Researcher: This site on a PASTA domain-containing protein from an unclassified Pseudonocardia mixes exposed hydrophobic side chains with charges of both signs. A binder has to cover the greasy patches while finding partners for the polar groups it takes out of water.

The target is: MAEPTPIAAAPVATSWTMPNLVGTGLQDAQDAIQTLTSYGIAITKSHDATGAGRRQILDRDWKVCDQNVSPGATITSGTLIDFGAAKLSESC

The starting 80-residue minibinder is: QSLEEALAEFMNVFQQNLRHAARTNPKMARVLRAIKYMSEEETLSLIMRNVREFARAFTPRLRRIFLSYYRAYMRALRRQ

A model of the two together, with the target as the first chain:
């Protein structure tokens, strides 16, 4: 009978792997980063992906079209995360 | 920083901080539910009337962030 390999205790995380949040609601994307990092990244930023310069006042009204940090990249508490967003009814 | 940009950043920080506070604070959880049905203007008015109460509800780190963005918004407002 094979004995399981012991798993070393993990240190408290100070870096994380950027998820793919394209296509999710902006509110859900911001929440996902905070949850992933246990608020190590306390806030994220956004901009109008269409180039029209509109501001995302209520994040529930917007969806993520792009992210400045590629999925799979390492992020830390100092990483600026900025989502390109469009209104829920718009195409990216 | 433009007024529209400062407003948006302040509103975004508030919403992210409120969701954190709502995890453990029933009063903040009620606020979070209530703002789902409020306009941008109504939400901003609520925040501005209650800045001290919200600041007190946030952890020290999130409070500093919130107040930093509040002050930036106030500076932009005064330039109008």
């Amino acid at each position: 009978m094979a004995e399981p390999t012991p798993i070393a205790a993990a240190p408290v995380a100070t870096s994380w792997t950027m998820p793919n949040l394209v296509g999710t609601g902006l509110q859900d994307a911001q929440d996902a980063i905070q949850t992933l990092t246990s608020y190590g990244i306390a806030i994220t930023k956004s901009h109008d992906a269409t180039g029209a310069g509109r501001r995302q006042i209520l994040d529930r009204d917007w969806k993520v079209c792009d992210q400045n940090v590629s999925p799979g990249a390492t992020i830390t508490s100092g990483t600026l995360i900025d989502f390109g967003a469009a209104k829920l009814s718009e195409s990216c | 920083q433009s007024l529209e940009e400062a407003l948006a950043e302040f509103m975004n920080v508030f919403q992210q901080n409120l969701r954190h506070a709502a995890r453990t604070n029933p009063k903040m959880a009620r606020v979070l539910r209530a703002i789902k049905y409020m306009s941008e203007e109504e939400t901003l008015s609520l925040i501005m009337r209650n800045v001290r109460e919200f600041a007190r509800a946030f952890t020290p780190r999130l409070r500093r962030i919130f107040l930093s963005y509040y002050r930036a918004y106030m500076r932009a407002l005064r330039r109008q």

How do they meet?

Modeller: The structures, and the binding outcomes judged from them, are computed rather than measured. Binder helix 1 lies across the site, meeting the target's hydrophobic I43 and I57, basic K45 and R55, and acidic D31 and D59, with further contacts from the other helices. Each variant is built on the best design so far, called the reference, and compared with it.

Researcher: Suppose the starting binder acquires R61K. Which way would binding move?

Modeller: Upward, the prediction says. In helix 4, arginine hydrogen-bonds to the backbone of target Y39 and G40, whereas lysine reaches only Y39. Elsewhere, binder R19 gains a hydrogen bond to target Q30, though this trade does not clearly explain the gain. R61K is carried forward.

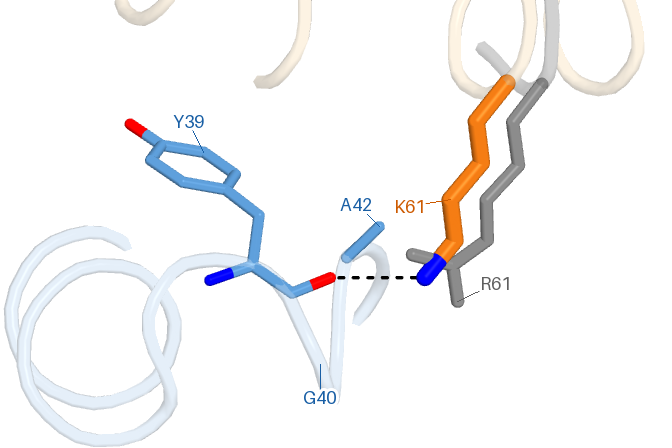
R61K beside target Y39, G40 and A42, with the old side chain gray, the new one orange and target residues blue. These views use one predicted model apiece and draw its polar contacts as dashes; the discussion ignores those that don't recur across predictions.

Researcher: Summarise what H20D does to binding.

Modeller: Greatly reduced binding is predicted. The helix 1 histidine rests against target Y39, and with aspartate the binder cannot be placed reliably. A short, charged side chain is probably a poor partner for that aromatic ring.

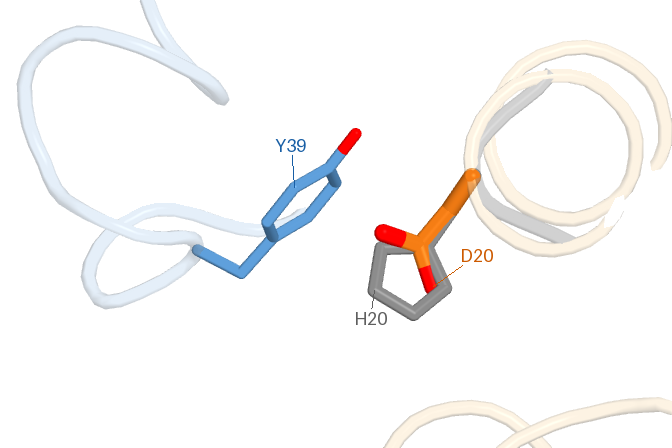
H20D near target Y39, with the variant laid onto the reference pose.

Researcher: What affinity change is expected from V13I, I35Y and K61S together?

Modeller: A large predicted decrease. Binder position 13 still meets target I43. In helix 2, position 35 trades its backbone hydrogen bond to target R60 for packing against target L58, while serine 61 loses the bond to target Y39. Either lost bond could matter, but the swaps are not separated.

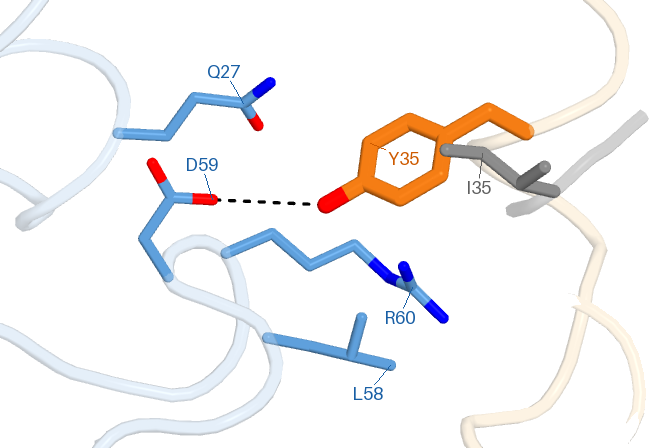
I35Y with target Q27, L58, D59 and R60.

Researcher: Is the variant with Q16N, R19V and K36Q an improvement?

Modeller: No, a severe predicted regression, with no dependable binding arrangement. In the reference, binder Q16 hydrogen-bonds to target Q34 and the T44 backbone, binder R19 forms salt bridges with target D31 and D59, and binder K36 only grazes target R60. Shortening the amide and removing the arginine are plausible causes, though neither is isolated here.

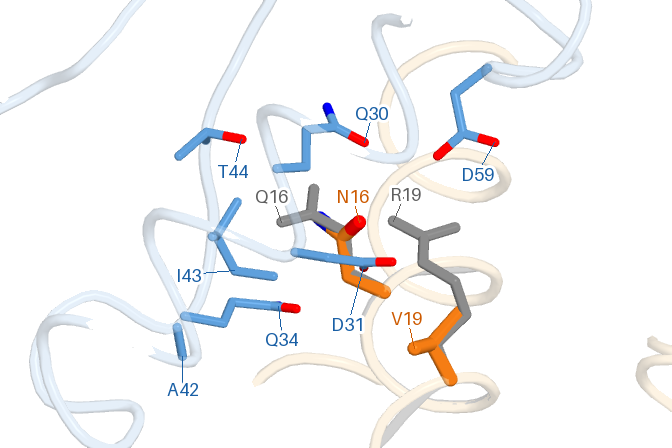
Q16N and R19V overlaid on the reference pose, near target Q30, D31, Q34, T44 and D59.

Researcher: Can a variant with E5D, T43V and K61R out-bind the reference?

Modeller: Yes, it is predicted to. At binder position 5, packing against target R55 gives way to a salt bridge. Valine 43 in helix 3 settles against target L58, where threonine had no steady contact, and the restored arginine 61 again bonds to the backbone of target Y39 and G40. Binder R19 loses its bond to target Q30. This new reference differs from the start only by E5D and T43V, so charge pairing, hydrophobic contact or both may be helping.

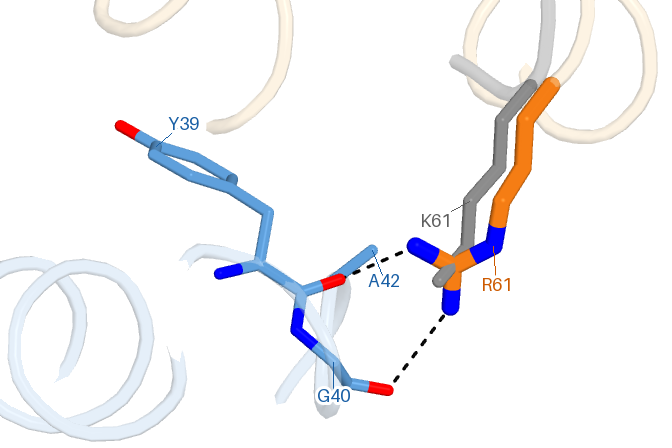
K61R beside target Y39, G40 and A42.

Researcher: Which way does affinity move with S39F?

Modeller: Sharply downward, as modelled. This binder loop serine only brushes target L58, yet phenylalanine leaves the binder's placement uncertain. The contacts do not explain why, although a bulky ring might disturb the loop leading into helix 3.

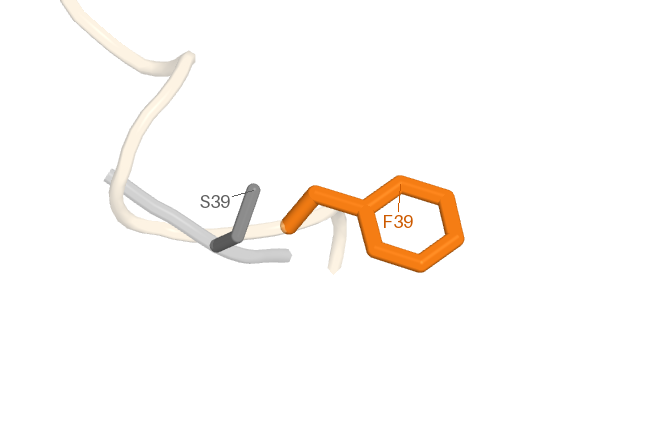
S39F, with the variant laid onto the reference pose.

Researcher: If the reference took on N12T, R19S and H20Y, where would binding go?

Modeller: Far downward, by prediction, with no trustworthy pose. These swaps alter the helix 1 residues that hydrogen-bond to target Q30 and T44, pair with target D31 and D59, and lean on target Y39. Serine cannot replace arginine's reach or charge, but the other swaps may share the blame.

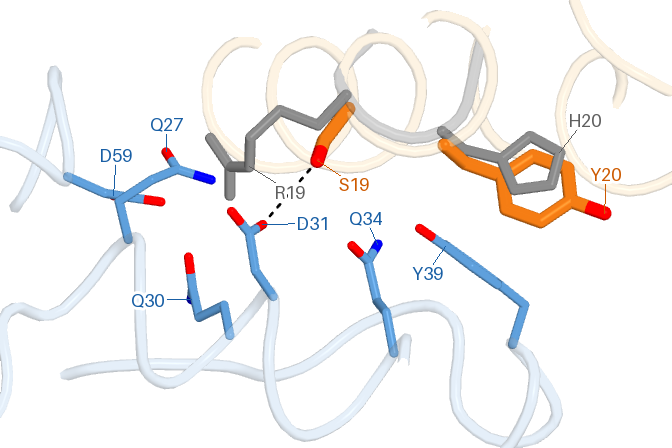
R19S and H20Y with target Q27, Q30, D31, Q34, Y39 and D59.

Researcher: Sum up the consequence of E9T.

Modeller: Reduced binding is expected. The helix 1 glutamate forms a salt bridge with target K45, while threonine makes no lasting contact. It is probably too short, as well as uncharged, to engage the lysine.

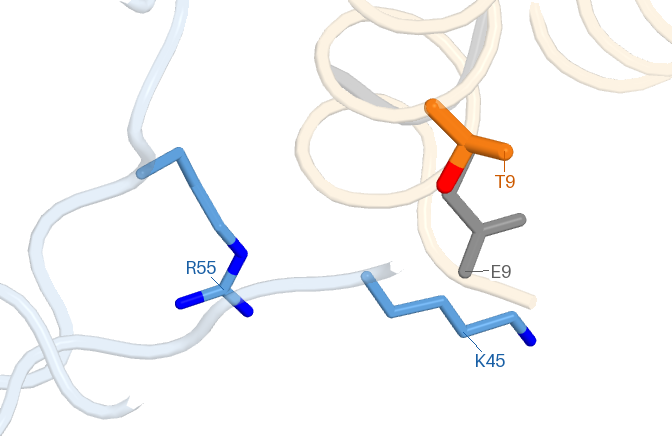
E9T near target K45 and R55.

Researcher: What is the expected affinity change for E4A?

Modeller: A computed decrease. Early in helix 1, alanine packs against target R55, which glutamate only skims, but binder E9 loses its salt bridge to target K45. That loss, or less negative charge near these basic residues, may outweigh the packing.

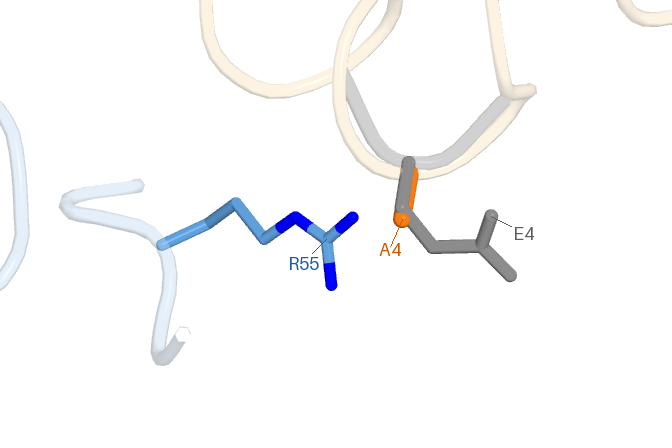
E4A beside target R55.

Researcher: Does Q16S improve binding?

Modeller: No, the prediction is a large regression. The binder's glutamine lies against target Q30, Q34 and I43 and hydrogen-bonds to T44. Serine bonds to target D31 and Q34 instead, without that packing. Binder A8 also leaves target R55, and binder R61 exchanges target G40 for S38, suggesting that the whole binder shifts. New hydrogen bonds apparently cannot replace glutamine's fit.

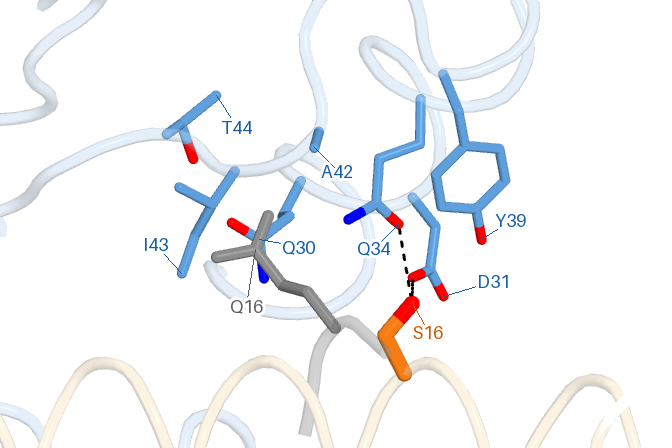
Q16S among target Q30, D31, Q34, I43 and T44.

Researcher: Can V13F out-bind the reference?

Modeller: No, it is predicted to fall far short. The helix 1 valine sits against target I43, and phenylalanine yields no convincing complex. Both are hydrophobic, so the likely trouble is a ring too large for the space.

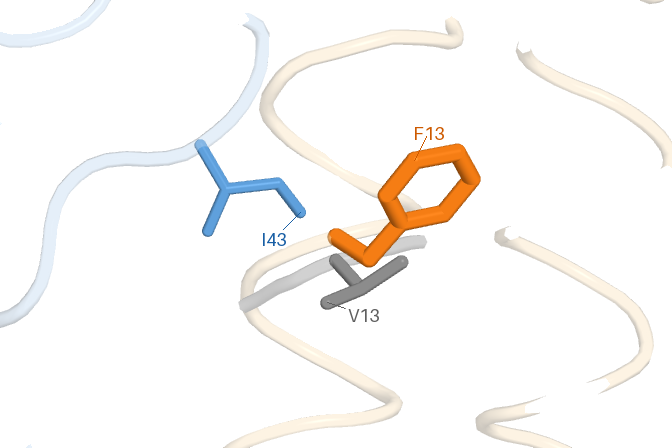
V13F superimposed on the reference pose beside target I43.

Researcher: In which direction does R19Q take affinity?

Modeller: Steeply downward, in the prediction. The binder's arginine lies along target Q27 and D31 and forms salt bridges with D31 and D59. With glutamine, no reliable pose emerges. This lone swap suggests that polarity is insufficient, and that the acidic pair needs a long, positive partner.

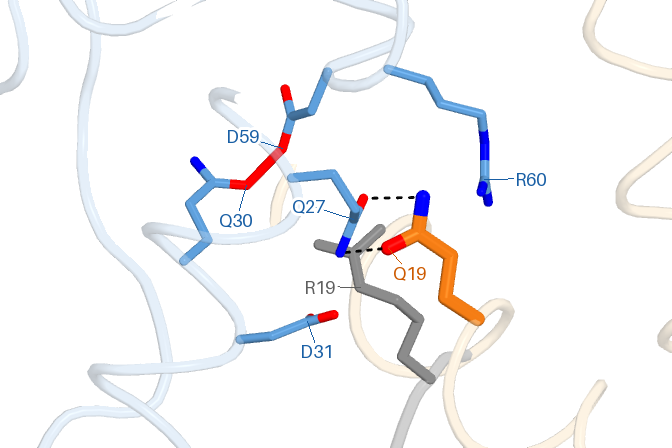
R19Q overlaid on the reference pose near target Q27, Q30, D31, D59 and R60.

Researcher: Imagine the reference acquires N17L. Which way would binding move?

Modeller: Upward, according to the prediction. The helix 1 asparagine grazes target I43, and leucine lightly touches both A42 and I43. Binder N12 moves its hydrogen bonding from target Q30 and T44 to the Q56 backbone. Binder Q15 gains packing against target D59, binder R19 bonds to target Q30 again, and binder Q16 loses packing against target Q34. With so little direct contact, leucine may act by stabilising the helix or adjusting its seating. This variant becomes the reference.

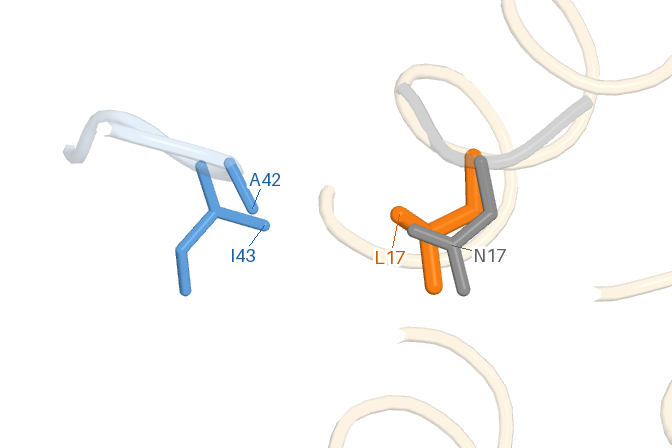
N17L beside target A42 and I43.

Researcher: Summarise the effect of E9D.

Modeller: Essentially unaltered binding is predicted. The shorter aspartate loses the salt bridge and only just reaches target K45. Since threonine here did worse on an earlier reference, keeping a negative charge nearby may matter more than the bridge itself. The reference keeps E9.

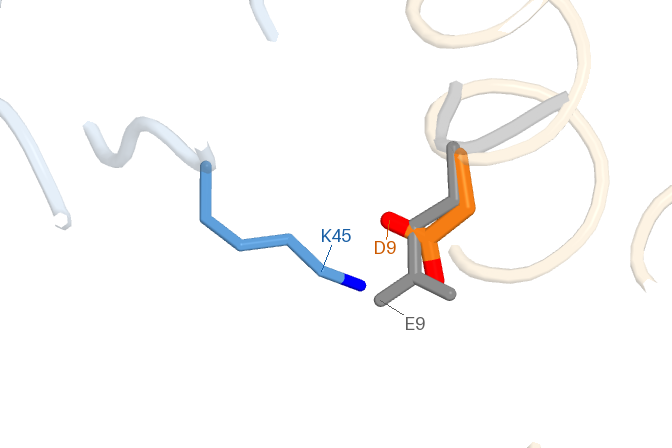
E9D beside target K45.

Researcher: What change in affinity is expected for M11I?

Modeller: None to speak of is predicted. Both side chains rest against target I57, so either hydrophobic shape seems to serve at this helix 1 position. New contacts from binder A8, N12 and H20 to target I57, Q30 and Y39, respectively, bring no clear benefit, and M11 stays.

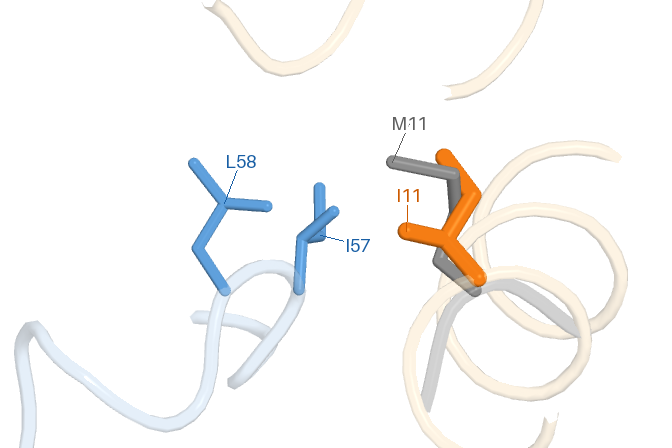
M11I beside target I57 and L58.

Researcher: Do R19F, S39Y and E40A together represent an improvement?

Modeller: No, a major regression is computed. Phenylalanine 19 still lies against target Q27 and D31, but loses the salt bridges and the bond to Q30. Tyrosine 39 only skims target L58, as serine does, and alanine 40 keeps target L58 but loses I57. Binder E9 also loses its bridge to target K45, and binder Q15 its packing against target D59. Losing the charge at 19 is a plausible contributor, given R19Q.

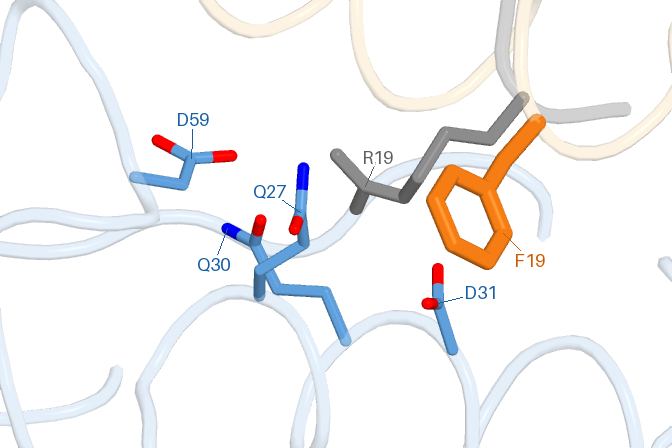
R19F with target Q27, Q30, D31 and D59.

Researcher: Can the variant with D5E, N12S and K36E out-bind the reference?

Modeller: No, it is a predicted tie. Binder position 5 returns from a salt bridge to packing against target R55, while binder E4 loses its packing there. Serine 12 gives up the bond to target Q56 for glancing contacts, position 36 still just brushes target R60, and binder E40 comes near the like-charged target D61. These changes are either minor or offset one another, and the swaps are not kept.

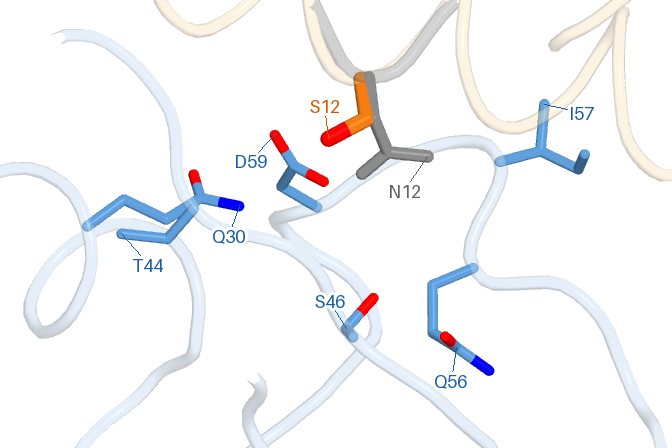
N12S among target Q30, T44, S46, Q56, I57 and D59.

Researcher: Which design is best overall?

Modeller: The one carrying E5D, N17L and T43V, with arginine back at 61. It is predicted to bind far better than the start, and its modelled interface is confident.

Its sequence is: QSLEDALAEFMNVFQQLLRHAARTNPKMARVLRAIKYMSEEEVLSLIMRNVREFARAFTPRLRRIFLSYYRAYMRALRRQ

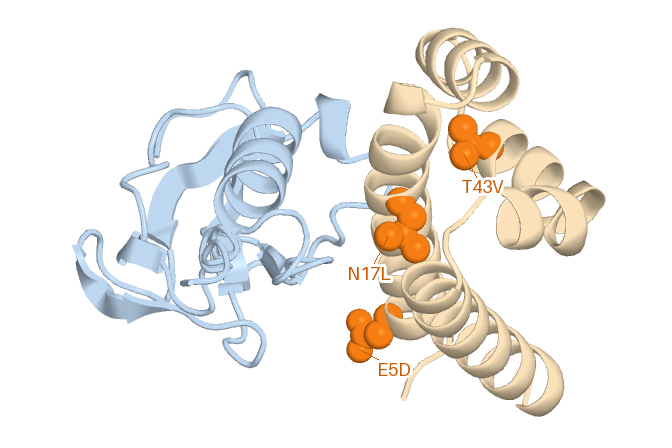
The final complex, with the target pale blue, the binder pale orange and side chains that differ from the start as orange spheres.

Researcher: What does this target want from a binder?

Modeller: The predictions favor an interface carried by helix 1: arginine at 19 for target D31 and D59, glutamine at 16 to reach target Q34 and T44, a compact hydrophobic residue at 13 against target I43, and histidine at 20 against target Y39. They also favor acids at 4, 5 and 9 facing target R55 and K45, methionine or isoleucine at 11 against target I57, and leucine at 17. Beyond that helix, a long basic residue at 61 suits the target's Y39 backbone, and valine at 43 may help by covering target L58. They argue against removing the charge at binder positions 4, 9 or 19, shortening 16, placing aspartate at 20, or putting bulky rings at 13 or 39.